# Nanobody mutations at the interface with a FIVAR domain

The target was a bacterial FIVAR domain-containing protein.

Target sequence: QSQITQSSDIAAVNGHKQTAESFNTAMGNLINAIADHQAVEQRGNFINADTDKQTAYNTAVNEAAAMINKKTGQNANQTEVEQAITKVQTTLQALNGDHNLQVAKTNATQAIDALT

Starting nanobody, numbered sequentially: QVQLVESGGGLVQAGDSLRLSCAASGRSTEDYDNGWFRQALGKEREFVAVIIEDGDQTYYTDSVKGRFTISRDNAKNTVYLQMNSLKPEDTAVYYCARWGNEDDEEARALELKMYWGQGTQVTVSS

Predicted starting complex, target first:
Amino acid sequence: QSQITQSSDIAAVNGHKQTAESFNTAMGNLINAIADHQAVEQRGNFINADTDKQTAYNTAVNEAAAMINKKTGQNANQTEVEQAITKVQTTLQALNGDHNLQVAKTNATQAIDALT
Amino acid sequence: QVQLVESGGGLVQAGDSLRLSCAASGRSTEDYDNGWFRQALGKEREFVAVIIEDGDQTYYTDSVKGRFTISRDNAKNTVYLQMNSLKPEDTAVYYCARWGNEDDEEARALELKMYWGQGTQVTVSS
């Protein structure tokens, strides 16, 4: 009983350090994932995107920001933080404003050609 | 916050140290979280280090842990990145940033505001 205490204390300390570092890395990555959100929201690929895609991106950013806020984010675990990163990335990739613009240009060209 | 200005970058050899500084105008560093990010040529920006305003807790990306130290001097409104044992893979433009919620009594929505410096180049030759 008395002989093992120091070895198990060292292992417990190392385990806590590794867990804290993994969570901290995930939080840094979450901050990085939303750091450009203001610029994204000003670009055509967002502005011209379908409304549901704009809303999904904004929701993902707002949920991430809530995790970063010390008052509201202190209960998030590493898995929830990593899921929030994925949601931001997925909703960013789903933005289709540039596609919508190209479709509108194609439609306008076809309408002009039909006027004869 | 009106401006963040990085300094202390330069050309060094592998194994050298550099200290980056990020001076802020306006509100004190203690009202915000602060961090360093970097972007190497042709790569996406990556998180490097963060210092949290409450309790001075710090985070580091795995590749710099044990070599880099983030700190702040609230009296000078300045955040530092001490970079030791530099490697060629640390070559990048280093950006400082700060963020926090912009609170007023009428606002109920959480809104994260990010402020960025213009960057300082760090080049580590072998």

All structures and binding outcomes here were computed, with no experimental measurement behind them.

## CDR2 position 59 and CDR3

The first mutant carried Y59->I in CDR2, and its predicted engagement of the target improved. Both side chains lay against target N24, but with isoleucine in place, framework residue F47 also reached target N29. The smaller side chain may have let the neighboring framework settle closer to the helix. This mutant became the working design.

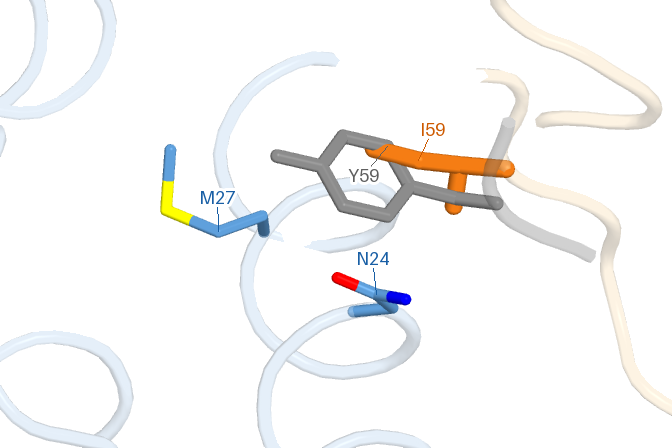
Binder Y59->I near target N24 and M27, with the old side chain in gray, the new one in orange and target residues in blue. These views use one predicted model apiece and draw its polar contacts as dashes; some don't hold up in repeat predictions, and the text doesn't count them.

In simulations, the CDR3 mutant with K113->H and M114->Q bound far less favorably than the working design. K113 had only grazed target Q38, whereas M114 had rested on target A35 and made a backbone hydrogen bond to Q38. The mutant could not be placed reliably on the target. A polar amide may be a poor substitute for methionine against an alanine methyl group, but the two mutations were not separated. Neither was kept.

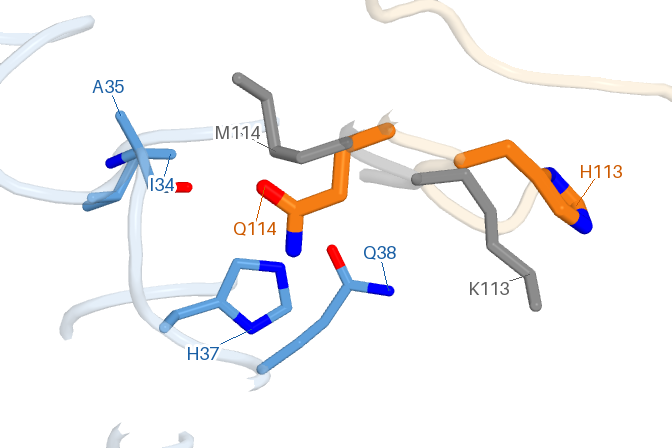
Binder K113->H and M114->Q, laid onto the earlier pose beside target I34, A35, H37 and Q38.

After I59->Y and D103->E, the binder was predicted to bind more loosely. The restored tyrosine still met target N24, and CDR3 position 103 made no lasting contact as either acid. Binder F47 lost target N29, and added framework contacts, from R45 to target N32 and a salt bridge from K65 to target E21, did not compensate. This agreed with the earlier preference for isoleucine, although D103->E may have contributed. The working design retained I59 and D103.

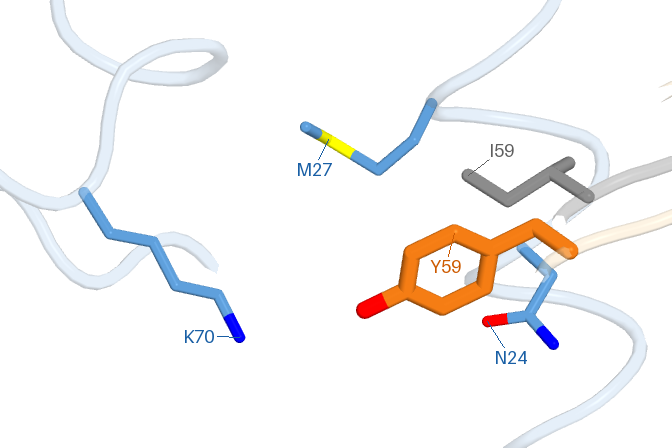
Binder I59->Y near target N24, M27 and K70.

The modelled outcome of N101->L with M114->F, both in CDR3, was a large improvement. Leucine traded the hydrogen bond between binder N101 and target N69 for packing against the same residue. Phenylalanine preserved methionine's contact with target A35 and its backbone hydrogen bond to Q38, while extending to I31, I34 and H37. A broad nonpolar ring plausibly covered this largely hydrophobic patch better, though neither mutation was tested alone. Both entered the working design.

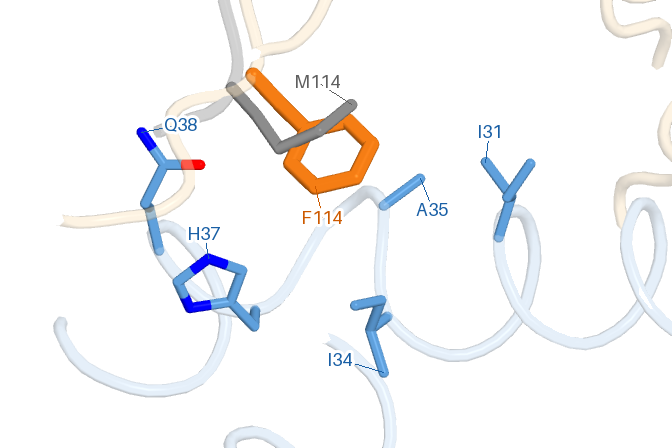
Binder M114->F among target I31, I34, A35, H37 and Q38.

## The loops facing the target helices

The mutant combining T58->Q in CDR2 with W99->M in CDR3 was computed to bind much less favorably. Position 58 only brushed target N24, before and after. W99 had packed against target I31, whereas methionine made only glancing contact with I31 and I68. The binder shifted, bringing its F47 onto target I31 and N32 and its I59 onto target M27, while framework R45 lost its hydrogen bonds to target N32. The bulky indole may have helped seat the binder, but its role was not isolated. The pair was discarded.

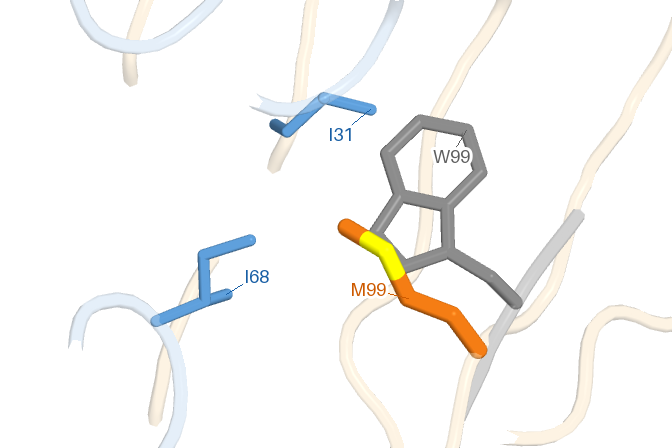
Binder W99->M near target I31 and I68.

With E53->G in CDR2 and F114->D in CDR3, the binder was expected to bind far more loosely. E53 had formed a salt bridge with target K71, and F114 had covered the patch around target I34 and A35. No dependable pose emerged for the mutant. Glycine cannot pair with a lysine's charge, and aspartate would be costly to bury against nonpolar side chains, so either mutation could have been responsible. Neither was carried forward.

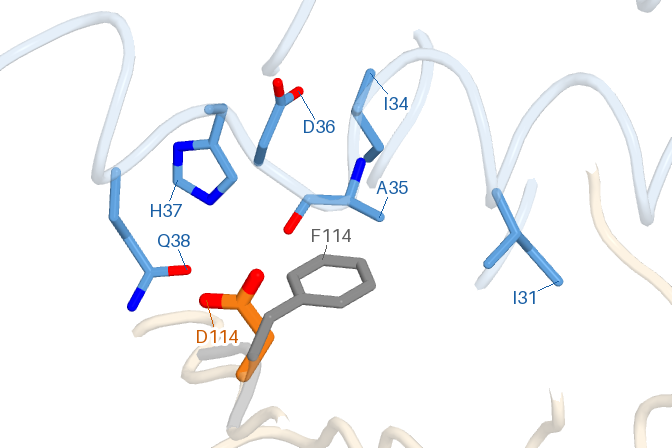
Binder F114->D, laid onto the earlier pose beside target I31, I34, A35, D36, H37 and Q38.

The predicted result of F114->Y alone was a large loss. Phenylalanine had contacted target I31, I34, A35 and H37, but the tyrosine mutant had no well-defined position on the target. Because the two side chains differ only by a hydroxyl, the patch may lack either the room or a hydrogen-bonding partner for that group. F114 stayed.

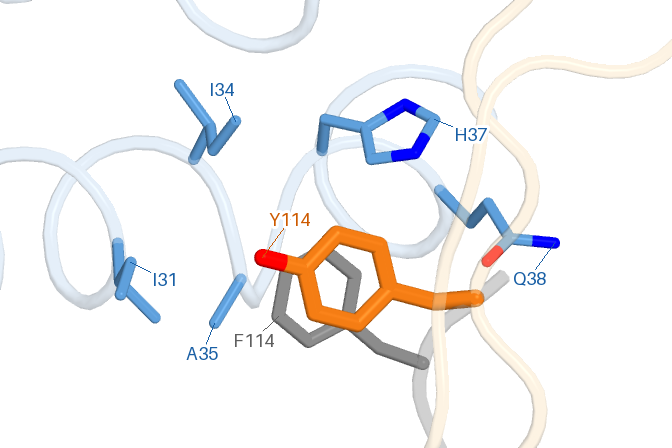
Binder F114->Y with target I31, I34, A35, H37 and Q38.

In simulations, the L101->I mutant bound about as favorably as the working design. Isoleucine touched target N69 more lightly than leucine had, while binder E53 gained contact with target K70. The small changes may have offset each other, or close packing on N69 may have mattered little. The working design kept leucine.

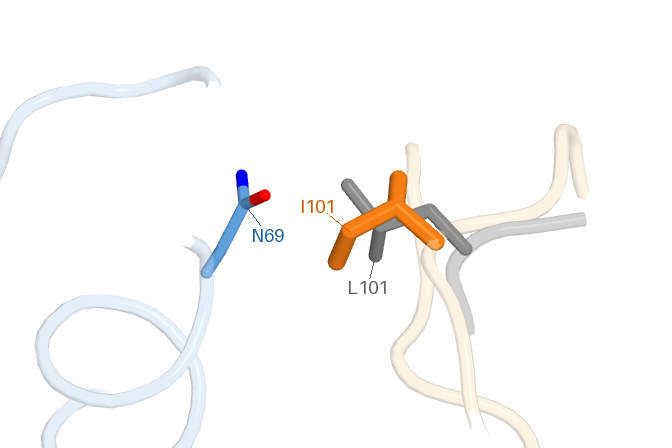
Binder L101->I beside target N69.

After I59->E, predicted binding was much weaker. Isoleucine had rested against target N24, but the mutant adopted a different pose in which glutamate merely skimmed target N14 and K17. Since tyrosine and isoleucine had both packed on N24, this site appeared to suit an uncharged side chain better than a carboxylate, which is hard to strip of water. I59 was retained.

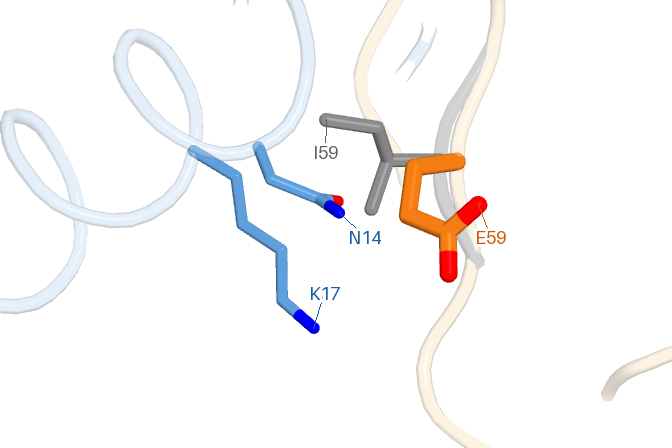
Binder I59->E near target N14 and K17, with the old binder laid onto the new pose.

For W99->F together with F114->H, the computed outcome was a large loss of engagement. The original rings had both contacted target I31, with F114 also spanning I34, A35 and H37. The mutant yielded no trustworthy complex. Both replacements were aromatic, but each was smaller than its predecessor and histidine was also more polar, suggesting that aromaticity alone was insufficient. The effects could not be apportioned, and both mutations were dropped.

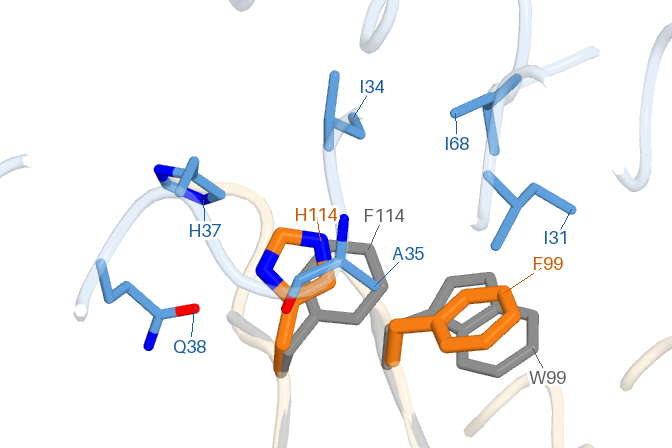
Binder W99->F and F114->H, laid onto the earlier pose beside target I31, I34, A35, H37, Q38 and I68.

## CDR3 position 112

The L112->R mutant was modelled as binding far less favorably than the working design. Leucine had packed against target A65 while its backbone hydrogen-bonded to target H37. The mutant docked differently, leaving arginine in faint contact with target N107 and Q110, distant in sequence from the original site. A long, charged side chain probably fitted poorly against the small nonpolar surface of A65. The mutation was not adopted.

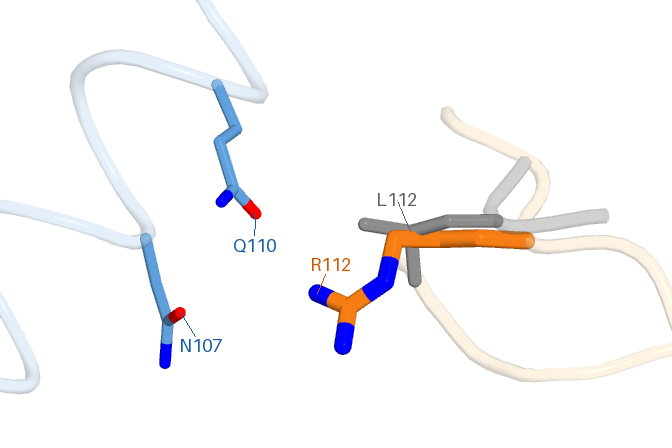
Binder L112->R near target N107 and Q110, with the old binder laid onto the new pose.

After L112->H, the binder was again predicted to bind much more loosely. Histidine preserved both the backbone hydrogen bond to target H37 and the packing on A65, so the contacts did not explain the loss. Taken with the arginine mutant, the result suggested a preference for a nonpolar side chain here. L112 remained.

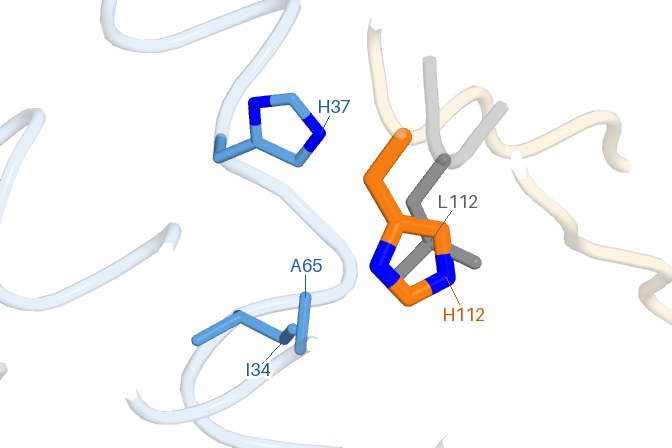
Binder L112->H with target I34, H37 and A65.

## Target N69, K71 and the patch around A35

The predicted effect of E53->G with L101->V was a large loss. Glycine gave up the salt bridge to target K71 and made no persistent contact, valine only just reached target N69, and the pose shifted. Isoleucine at 101 had been tolerated with similarly light contact, which pointed toward the missing glutamate without clearing valine. The working design was unchanged.

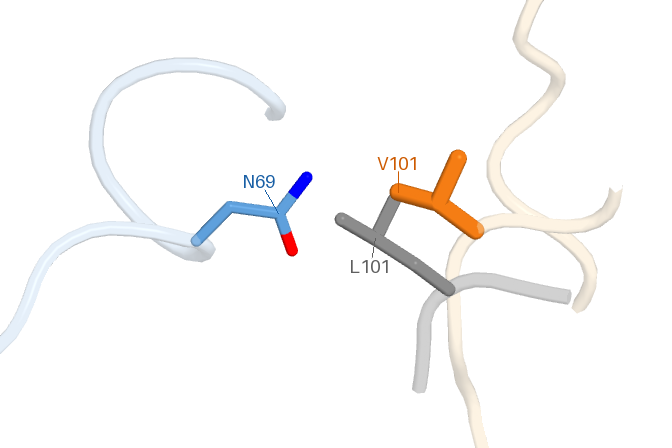
Binder L101->V beside target N69.

In simulations, the mutant with E53->G alone bound far less favorably. The salt bridge to target K71 disappeared with nothing in its place, and framework R45 also lost its salt bridge to target D36. E53 may therefore have helped hold the whole binder in register, although glycine could also have loosened CDR2. This mutation was sufficient for a large predicted loss, so the earlier pairs containing it said little about its partners. E53 was kept.

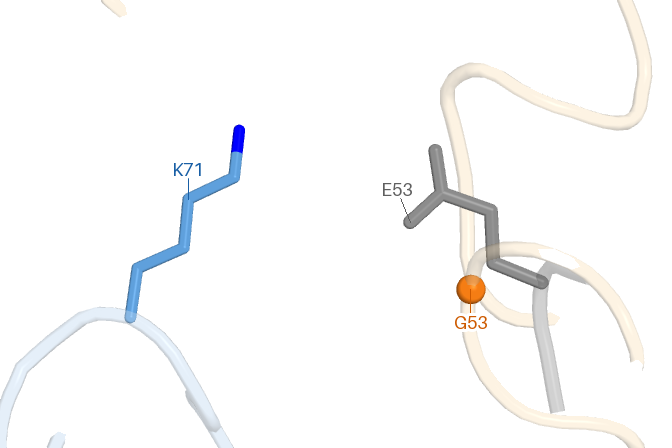
Binder E53->G beside target K71.

After F114->R, the binder was expected to bind much more weakly. In place of the ring's contacts with target I31, I34, A35 and H37, the mutant gave no credible pose. Arginine is large, but burying its charge against this patch would probably be unfavorable, consistent with the results for the other mutants carrying a more polar residue at 114. Phenylalanine was retained.

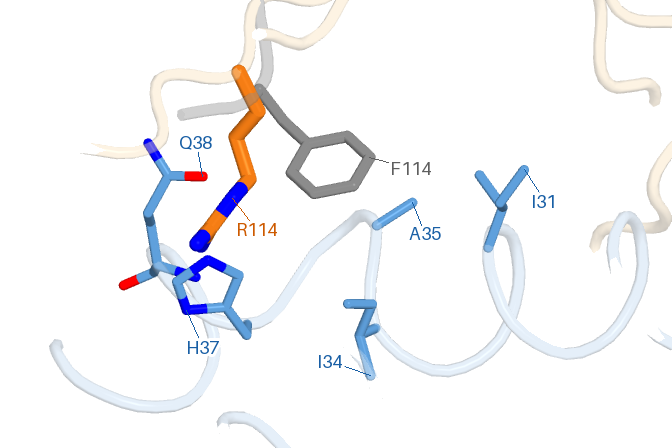
Binder F114->R, laid onto the earlier pose beside target I31, I34, A35, H37 and Q38.

The computed outcome of I52->M in CDR2 with L101->H in CDR3 was an improvement. I52 had made no consistent contact in the working design, whereas methionine packed against target K71, the partner of binder E53. Histidine lay against target N69, as leucine had. The longer, flexible methionine may have reached the lysine's aliphatic stem, but the gain could not be assigned to either mutation alone. Both were carried forward.

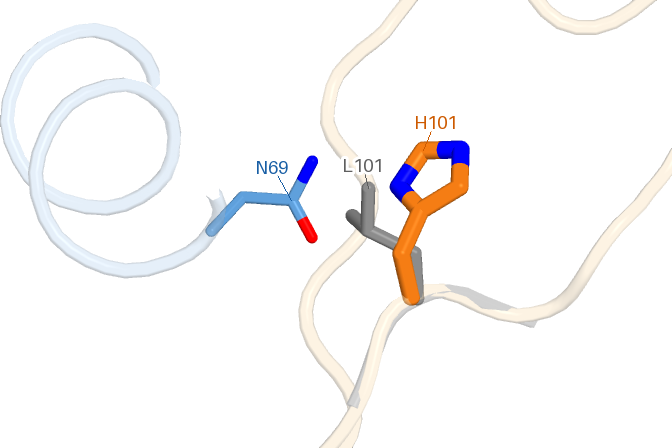
Binder L101->H beside target N69, with the old binder laid onto the new pose.

## The resulting interface

The last mutant was the best design overall. It differed from the starting nanobody by I52->M, Y59->I, N101->H and M114->F, had a confidently modelled interface, and was predicted to bind far better.

Final sequence: QVQLVESGGGLVQAGDSLRLSCAASGRSTEDYDNGWFRQALGKEREFVAVIMEDGDQTIYTDSVKGRFTISRDNAKNTVYLQMNSLKPEDTAVYYCARWGHEDDEEARALELKFYWGQGTQVTVSS

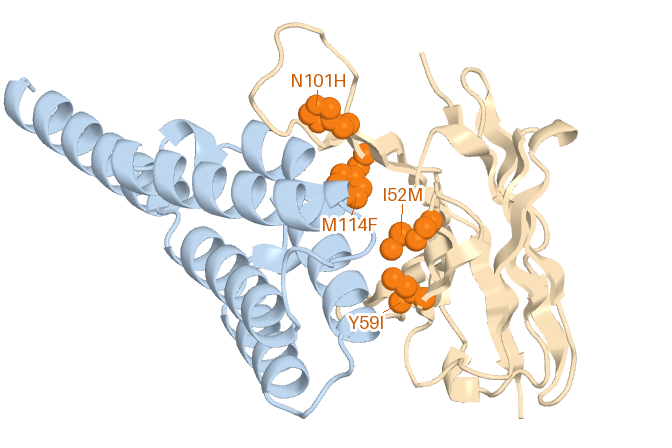
The final complex, with the target in pale blue, the binder in pale orange and the side chains that differ from the start as orange spheres.

The predictions favored nonpolar coverage of the target helices, supported by salt bridges. At binder position 114, they favored phenylalanine over target I31, I34, A35 and H37. Leucine suited position 112, against target A65 and I68, and compact, uncharged isoleucine suited position 59, against target N24. W99 on target I31 also appeared worth preserving, although it was only replaced in double mutants.

Target K71 favored an acidic partner at binder position 53, with M52 packing alongside. Position 101, facing target N69, was more permissive, as leucine, isoleucine and histidine all appeared in favorable designs. The unmutated framework completed the interface, with R45 bonding to target N32 and D36, F37 on target I31 and N32, F47 on target T25, G28 and N29, and W116 on target A35.

The predictions argued against polar or charged side chains at 112 and 114, even the added hydroxyl of tyrosine at 114, and against glutamate at 59 or glycine at 53.